Fitting a nanobody to a helix and strand of a STAS domain

A helix lying beside a strand poses a mixed chemical problem: a binder must cover nonpolar side chains while finding partners for the polar groups it shields from water. The target here, a STAS domain-containing protein from Streptosporangiaceae, presents such a surface to a nanobody. All structures and binding effects described are computed estimates and would need to be confirmed by experiment.

Target sequence: MRATVRRRRITACADPQGFCIEGDLDRISLPALTLALASMSNSADIHVDLSGLVFIDVGGLRALVTAAARLEGDHSLILRSAPPQTRRLLDLTGWCSAPGLTLGG

Starting nanobody: QLQLVESGGGLVQAGGSLRLSCTASGSALSMGWFRQGPGKEREFVAVIRSEDGATYYVDSVKGRFTISRDNAKNTLYLQMNSLKSEDTAVYYCAAVREIDGVFQFYWGKGTRVTVSS

Co-folded model of the target and the binder:
């Protein structure tokens, strides 16, 4: 049996402003992630659904942290359903408490 | 389908200036510039958001590069000043749209910039 095809997909989520990430956030998907994040309003929270995330590297995480830091006021970029590998990377980088970044449910 | 056509690349001496253009066949949520130098991965350079005109730059180009958009001509620009040899790359115009709840990403074919000393 062949290995699972690696997906790199970012879709807009309607409920709160944000998007859903499926598959890998790595150097290949980083340009797309950058464009998606830049398209979000800085005057509202950004919800990022990570329930479909398979892999993330430091570059992908840095893009999220950078976008969180750009938000106005007390708004947050909220990482929803972050898998253990993402939580571990936040610990290793020290970005658990990055400005504007929040771990949600 | 969104089409992006870059132009304005060429050979320029270090310290010089060059202006890149990207003509888009339609609107987008954001448009930007990425570049790929010899033996390097494609990297973010600059982006402009259509809603409010907000701009963001990679640190290495801040103060030297300016991204802008002419909505009447549906054209994205990158003004590059104080060019350095490390700016040598193929520069790609990029855009994102939301269609039926899905982000769609679009890329131009690129325009080459060579900075000589």
């Amino acid at each position: 049996m062949r290995a699972t095809v690696r997906r790199r997909r970012i879709t807009a989520c309607a409920d709160p402003q944000g998007f859903c990430i499926e598959g890998d956030l790595d150097r290949i998907s980083l340009p797309a992630l950058t464009l998606a994040l830049a398209s979000m309003s800085n005057s509202a929270d950004i919800h990022v659904d990570l329930s479909g995330l398979v892999f993330i590297d430091v570059g992908g995480l840095r893009a999220l942290v950078t976008a969180a830091a750009r938000l106005e006021g007390d708004h947050s970029l909220i990482l929803r359903s972050a898998p253990p590998q993402t939580r571990r990377l936040l610990d290793l980088t020290g970005w658990c408490s990055a400005p504007g970044l929040t771990l949600g449910g | 389908q969104l089409q992006l056509v870059e132009s304005g690349g060429g050979l320029v001496q270090a310290g010089g200036s060059l202006r890149l253009s990207c003509t888009a066949s339609g609107s987008a949520l954001s448009m930007g510039w990425f570049r790929q130098g010899p033996g390097k991965e494609r990297e973010f350079v600059a982006v402009i958001r259509s809603e409010d005109g907000a701009t963001y730059y990679v640190d290495s180009v801040k103060g030297r590069f300016t991204i802008s958009r002419d909505n009447a001509k549906n054209t994205l620009y990158l003004q590059m000043n104080s060019l350095k040899s490390e700016d040598t790359a193929v520069y790609y115009c990029a855009a994102v749209r939301e269609i039926d709840g899905v982000f769609q990403f679009y890329w131009g074919k690129g325009t080459r910039v060579t900075v000589s000393s």

Numbering runs sequentially along each chain and follows no antibody scheme. Every change is in the binder, and each mutant is made from, and compared with, the best design so far.

The first mutant carries Ala95Ile, at an alanine that only grazes target Leu35. With this change, predicted binding stays about where it was. Isoleucine also just brushes Leu35, so its extra bulk seems to find little use. The starting design is kept.

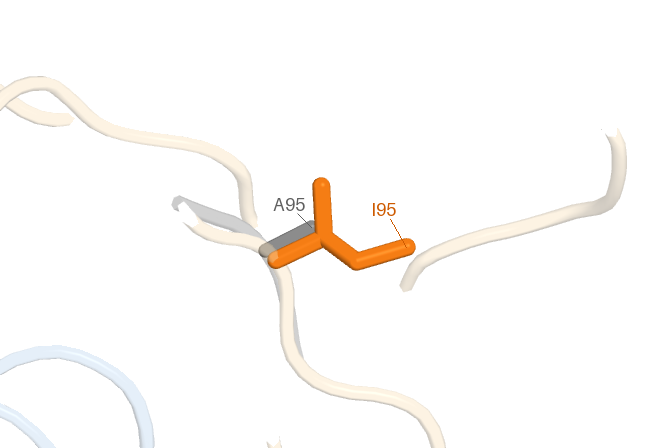
Ala95Ile, with no target residue near enough to draw; close-ups show the old side chain in gray, the new in orange and any target residues in blue. Each close-up shows one of several predicted models, with close polar atoms joined by dashes; some don't hold up in repeat predictions, and the text doesn't count them.

Ser30Trp replaces a serine that hydrogen-bonds to target Ser39. Once it is introduced, the modelled interaction weakens greatly. No reliable pose emerges, and a plausible reason is that the indole ring cannot fit so close to the target helix.

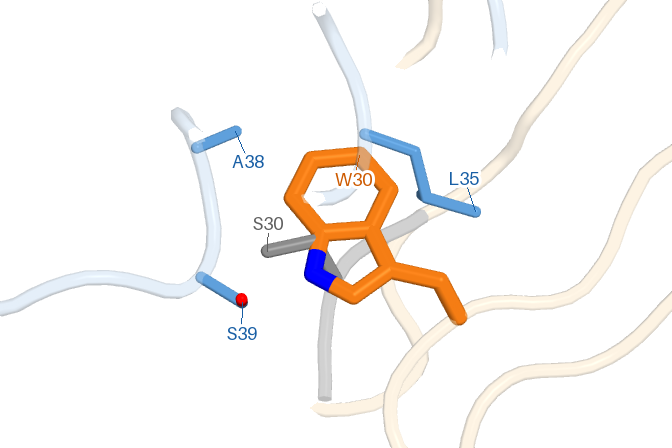
Ser30Trp beside target Leu35, Ala38 and Ser39.

Arg49Ser removes an arginine that lies against target Ser39 and hydrogen-bonds to the backbone of Ala38 and Met40. Binding after this change is predicted to be much reduced. Serine keeps the bond to Ala38 but loses the other contacts, probably because it is too short to span this stretch of backbone.

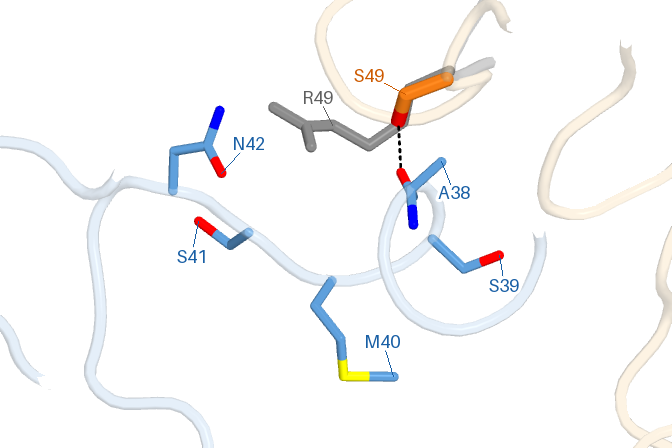
Arg49Ser with target residues Ala38 through Asn42.

The next mutant combines Ser30Asp, Arg49Ser and Phe103Val. The serine and arginine hold the target around Ser39, while the phenylalanine nestles among target Ile10, Thr11, Ala12, Phe19, Ala36 and Met40. When it comes to this combination, predicted binding gets far worse, and the binder cannot be placed with confidence. Arg49Ser is damaging alone, so the cost of the other changes is unknown.

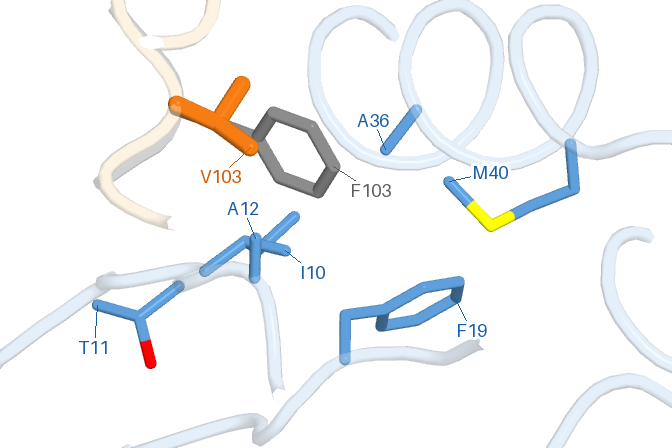
Phe103Val laid onto the earlier design's pose, among target Ile10, Thr11, Ala12, Phe19, Ala36 and Met40.

Ala95Pro returns to the alanine at the fringe of target Leu35. Once proline is in place, the computed interaction weakens sharply. Proline makes no lasting target contact, binder Phe34 loses target Thr34, and binder Phe103 loses target Phe19. Lacking an amide hydrogen and restricting the backbone, proline may distort the strand that supports the binding loop.

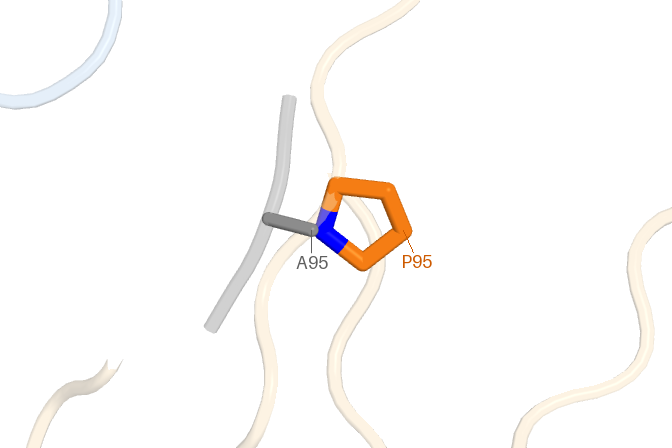
Ala95Pro, with no target residue close enough to draw.

Val47Met, Tyr56Leu and Phe105Met come together. The valine touches target Ala38, the tyrosine bonds to target Asn42 and leans on Arg70, and the phenylalanine covers target Ile10, Ala32 and Leu35. Binding after these changes is expected to be reduced. Met47 adds target Leu35, Leu56 keeps only Arg70, and Met105 trades Ile10 for Pro31. Binder Ser30 also loses its bond to target Ser39. The lost hydrogen bonds may outweigh the new packing, though no single change can be blamed.

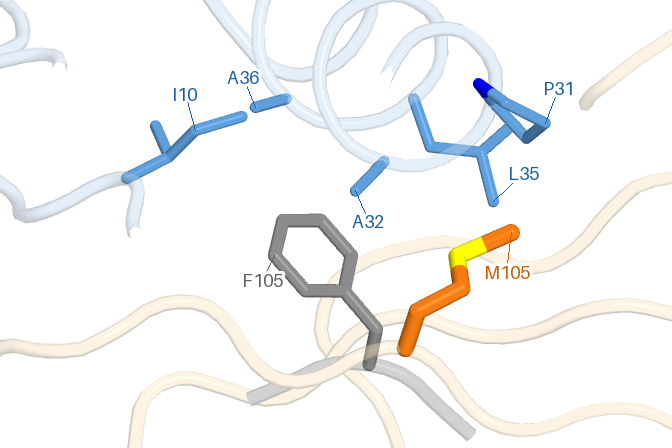
Phe105Met with target Ile10, Pro31, Ala32, Leu35 and Ala36.

Another mutant joins Tyr56Leu to Gly32Met and Val102Thr. Besides the tyrosine at target Asn42 and Arg70, it replaces a glycine that skims target Leu35 and a valine that skims target Arg9 through Thr11. For this set, predicted binding gets much worse. No dependable pose is found. Methionine may crowd a space that glycine leaves open, but there are no contacts by which to judge.

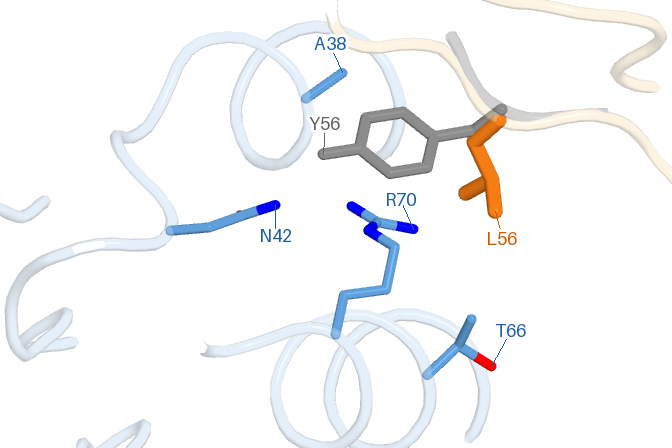
Tyr56Leu laid onto the earlier design's pose, near target Ala38, Asn42, Thr66 and Arg70.

Ser30Gln, Arg49Val and Glu98Phe alter the hydrogen-bonding residues around target Ser39 and a glutamate resting on target Ala12. Once they are introduced, the modelled interaction weakens severely, leaving no trustworthy pose. Valine's side chain cannot donate arginine's hydrogen bonds, which may be part of the cause.

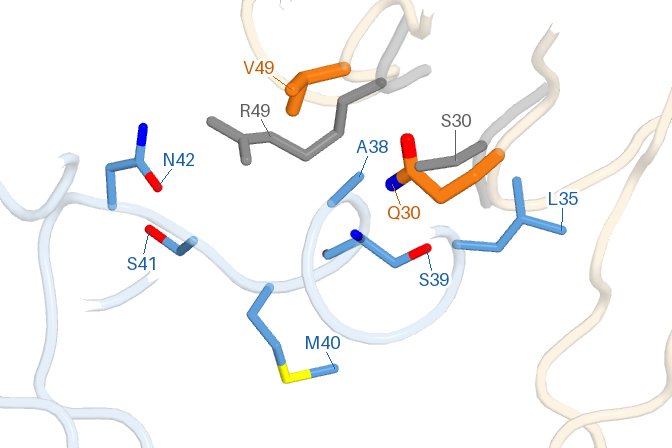
Arg49Val and Ser30Gln laid onto the earlier design's pose, with target Leu35 and Ala38 through Asn42.

Arg49Leu alone exchanges the arginine that bonds to the target backbone at Ala38 and Met40. Predicted binding afterward is greatly reduced, and the binder's placement is uncertain. Since both serine and leucine fall short, the site probably needs reach and hydrogen-bond donors together.

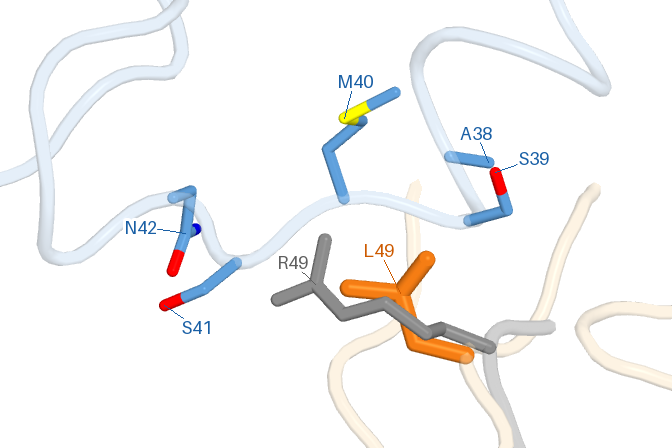
Arg49Leu beside target Ala38, Ser39, Met40, Ser41 and Asn42.

Still on the starting design, Ser30Ala, Ser50Val and Glu98Val replace the serine bonded to target Ser39, a serine with no regular target contact, and the glutamate on target Ala12. With this trio, predicted binding gets better, and the mutant becomes the best design so far. Ala30 rests against Ser39, Val98 keeps Ala12, and Val50 makes no steady contact, while binder Ala94 now meets target Leu35. Small nonpolar groups may cost less to bury than a hydroxyl or carboxylate, although this mutant cannot apportion the credit.

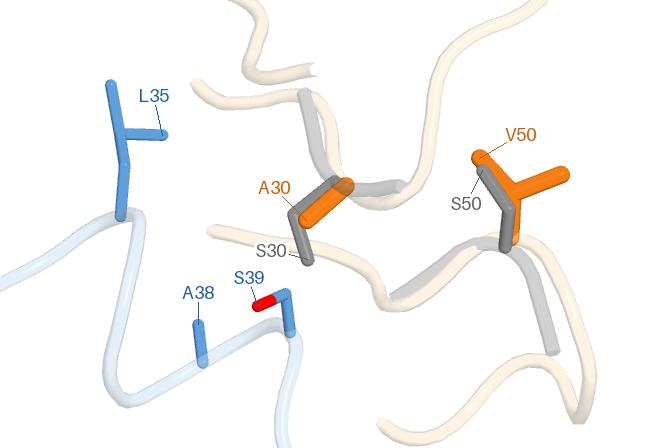
Ser30Ala and Ser50Val, with target Leu35, Ala38 and Ser39.

On that background come Leu29Tyr, Val102Tyr and Phe105His. The leucine touches target Ser39, the valine grazes the target strand from Arg9 to Ala12, and the phenylalanine covers target Ala32 and Leu35. Once these are made, the computed interaction weakens. Tyr29 and His105 retain the old partners and Tyr102 reaches target Thr11 and Cys13, but binder Arg49 loses its bond to target Ala38 and binder Phe103 leaves target Phe19. A polar histidine may suit its nonpolar patch poorly, or the tyrosines may displace their neighbors.

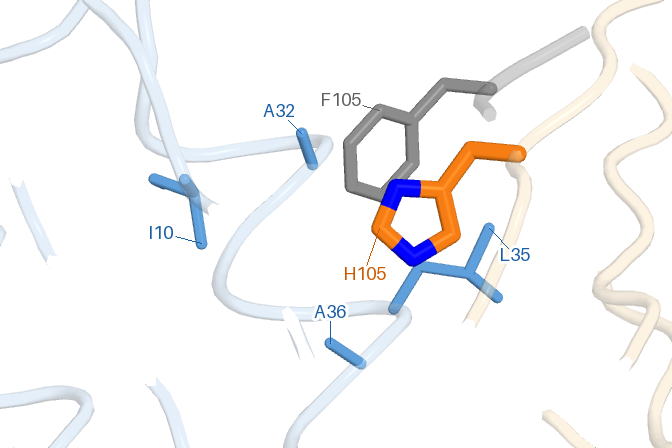
Phe105His with target Ile10, Ala32, Leu35 and Ala36.

Arg49Leu, Tyr56Pro and Phe103Tyr affect the arginine at the target helix's end, the tyrosine at target Asn42 and Arg70, and the phenylalanine between target strand and helix. Binding after these changes is predicted to fall steeply. Leu49 touches target Ser39 without hydrogen bonding, and Pro56 has no stable partner. Tyr103 keeps a backbone bond to target Ile10 but loses Phe19 and Met40. Given its effect alone, Arg49Leu could account for much of the decline.

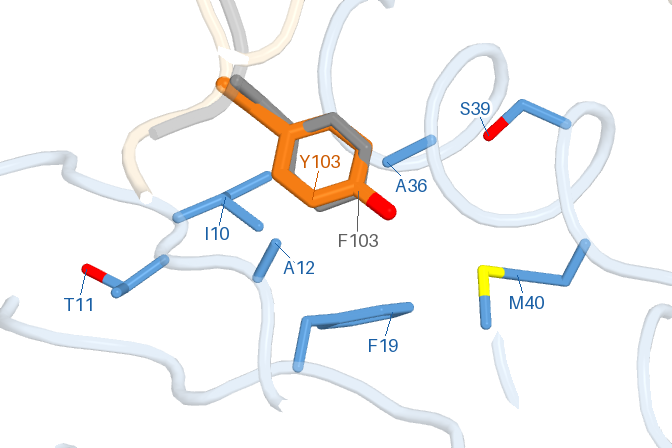
Phe103Tyr among target Ile10, Thr11, Ala12, Phe19, Ala36, Ser39 and Met40.

Tyr56His changes only the ring that bonds to target Asn42 and lies against Arg70. When it comes to this change, predicted binding gets better, and it is carried forward. Histidine stays against Arg70 and hydrogen-bonds to it in place of Asn42. Binder Arg49 shifts a bond from the backbone of target Ala38 to that of Ser39 and gains contact with Ser41. The smaller polar ring may let this whole corner settle more closely.

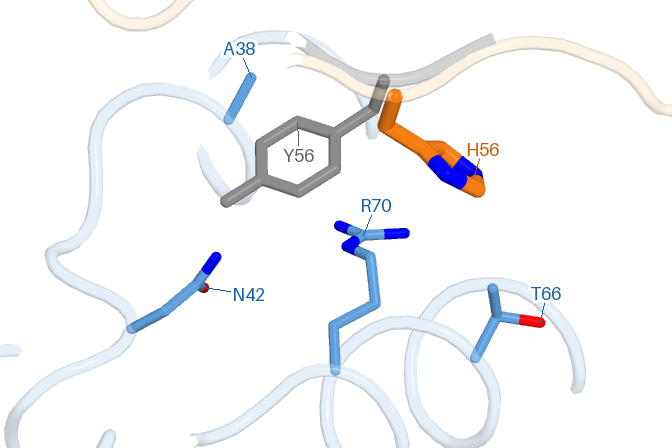
Tyr56His near target Ala38, Asn42, Thr66 and Arg70.

Leu29Asp, Ala30Val and His56Tyr replace the leucine on target Ser39, the alanine on target Ala38 and Ser39, and the histidine on target Arg70. Once they are introduced, the modelled interaction weakens. Asp29 loses steady contact, Val30 keeps alanine's partners, and Tyr56 returns to target Asn42, while binder Arg49 gives up its recent gains. Undoing Tyr56His likely contributes, though the other changes may too.

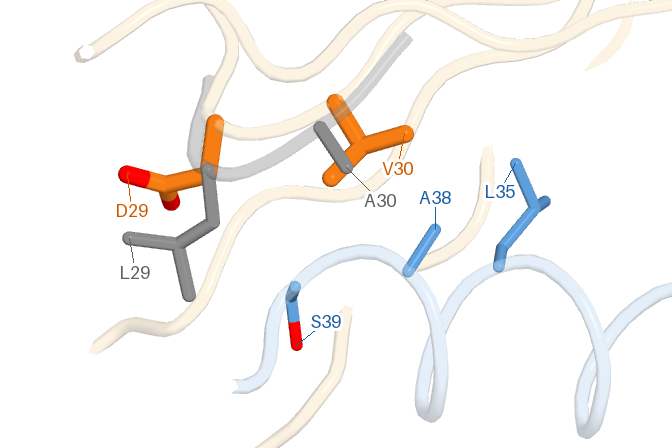
Ala30Val and Leu29Asp with target Leu35, Ala38 and Ser39.

Ala94Met, Phe103Tyr and Phe105Tyr enlarge the alanine on target Leu35 and add hydroxyls to the rings that reach target Phe19 and Met40, and Ala32 and Leu35, respectively. Expected binding afterward is reduced. Met94 adds target Pro31 and Ala32, but Tyr103 again loses Phe19 and Met40 despite a backbone bond to target Ile10, and Tyr105 loses Leu35. Hydroxyls may be unwelcome in these nonpolar places, though neither is tested alone.

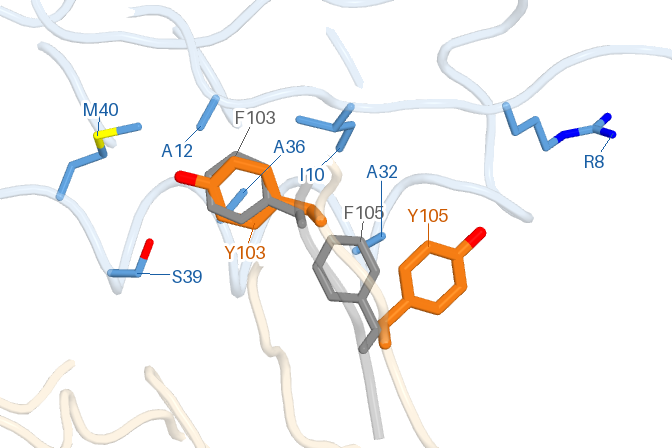
Phe103Tyr and Phe105Tyr with target Arg8, Ile10, Ala12, Ala32, Ala36, Ser39 and Met40.

Ala30Ser puts a hydroxyl back on the residue touching target Ala38 and Ser39. With this change, predicted binding gets worse. Serine regains its hydrogen bond to Ser39, but binder Arg49 loses its bond to that residue's backbone and its packing against target Met40 and Ser41. Alanine is thus favored in its own right, perhaps because serine's bond does not repay the loss of water and the disturbance to the arginine.

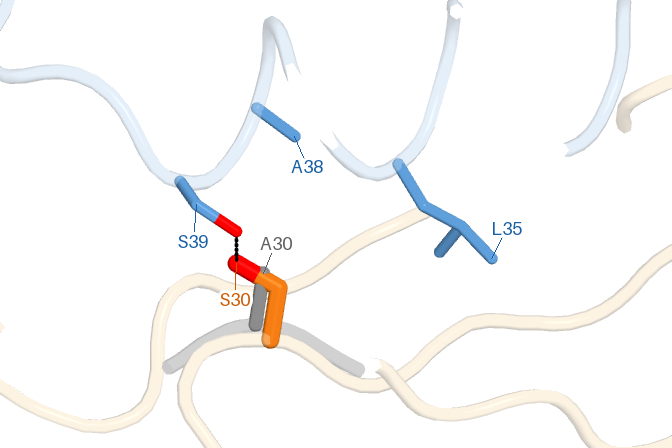
Ala30Ser beside target Leu35, Ala38 and Ser39.

Ala95Val adds a branched side chain where alanine scarcely reaches target Leu35. Once it is introduced, the computed interaction weakens. Valine has no persistent target contact, and binder Arg49 loses its bond to the backbone of target Met40. The effect seems indirect, and the contacts do not explain why the larger isoleucine is tolerated in the starting design.

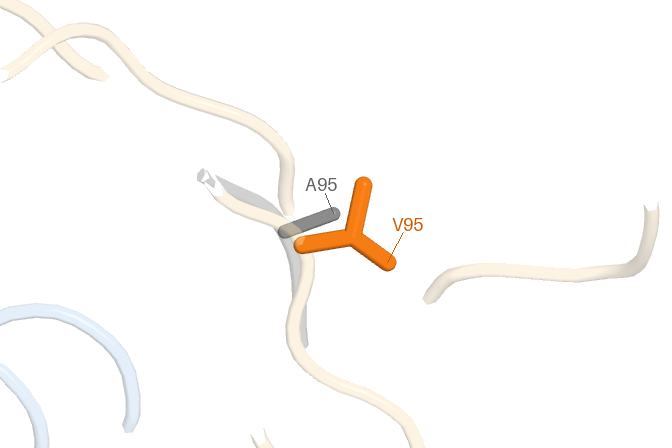
Ala95Val, with no target residue within drawing distance.

Phe105Leu exchanges the ring on target Ala32 and Leu35 for a smaller aliphatic group. Binding after this change is predicted to improve, and the leucine is kept. It sits against target Pro31 and Ala32, while binder Ala30 and Val47 gain target Leu35 and binder Val102 gains target Arg9. Binder Leu29, Ala94 and Phe103 lose target Ser39, Leu35 and Phe19, respectively. Leucine may let the helix seat more comfortably while keeping the patch nonpolar.

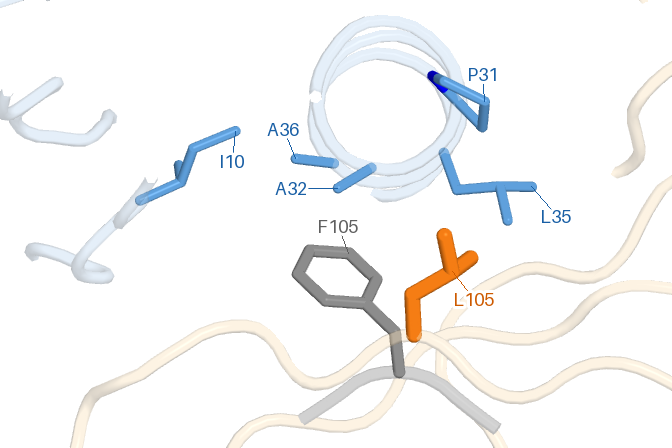
Phe105Leu with target Ile10, Pro31, Ala32, Leu35 and Ala36.

The best design overall carries Ser30Ala, Ser50Val, Tyr56His, Glu98Val and Phe105Leu. It is predicted to bind far better than the start, and its interface is modelled with confidence.

Final nanobody: QLQLVESGGGLVQAGGSLRLSCTASGSALAMGWFRQGPGKEREFVAVIRVEDGATHYVDSVKGRFTISRDNAKNTLYLQMNSLKSEDTAVYYCAAVRVIDGVFQLYWGKGTRVTVSS

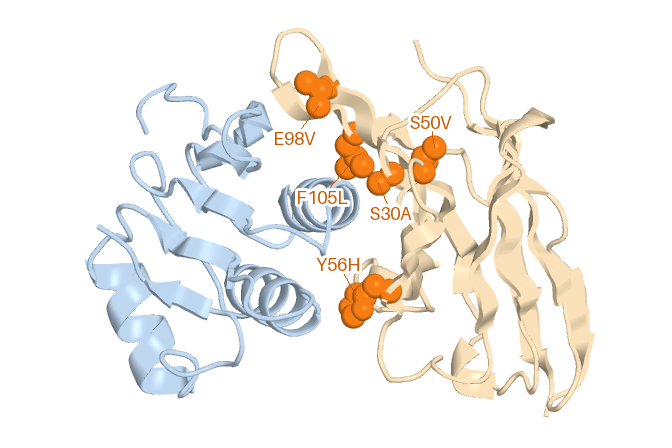
The final complex, with the target in pale blue, the binder in pale orange and side chains that differ from the start as orange spheres.

For this target, the predictions favor a nonpolar cradle for the helix from Pro31 to Ser39, formed by binder Ala30, Phe34, Phe44, Val47, Val96, Leu105 and Trp107. Alanine is preferred to serine at position 30, and leucine to phenylalanine at 105. Binder Phe103 fills the space between helix and strand, Val98 and Val102 lie along the strand, and the backbones of Gly101 and Phe103 pair with target Ala12 and Ile10.

At the polar rim, the predictions favor a long hydrogen-bond donor, binder Arg49, against the target backbone at Ser39 and Met40. They also favor a compact ring, binder His56, which in the final model rests on target Thr66 and Arg70 without its earlier hydrogen bond. Binder Glu41 forms a salt bridge with target Arg27, though no mutant tests its worth. The clearest things to avoid in the binder are the loss of Arg49, great bulk at position 30, and proline or valine at 95. Polar rings at 103 and 105 also look unfavorable, but that evidence comes only from combined changes.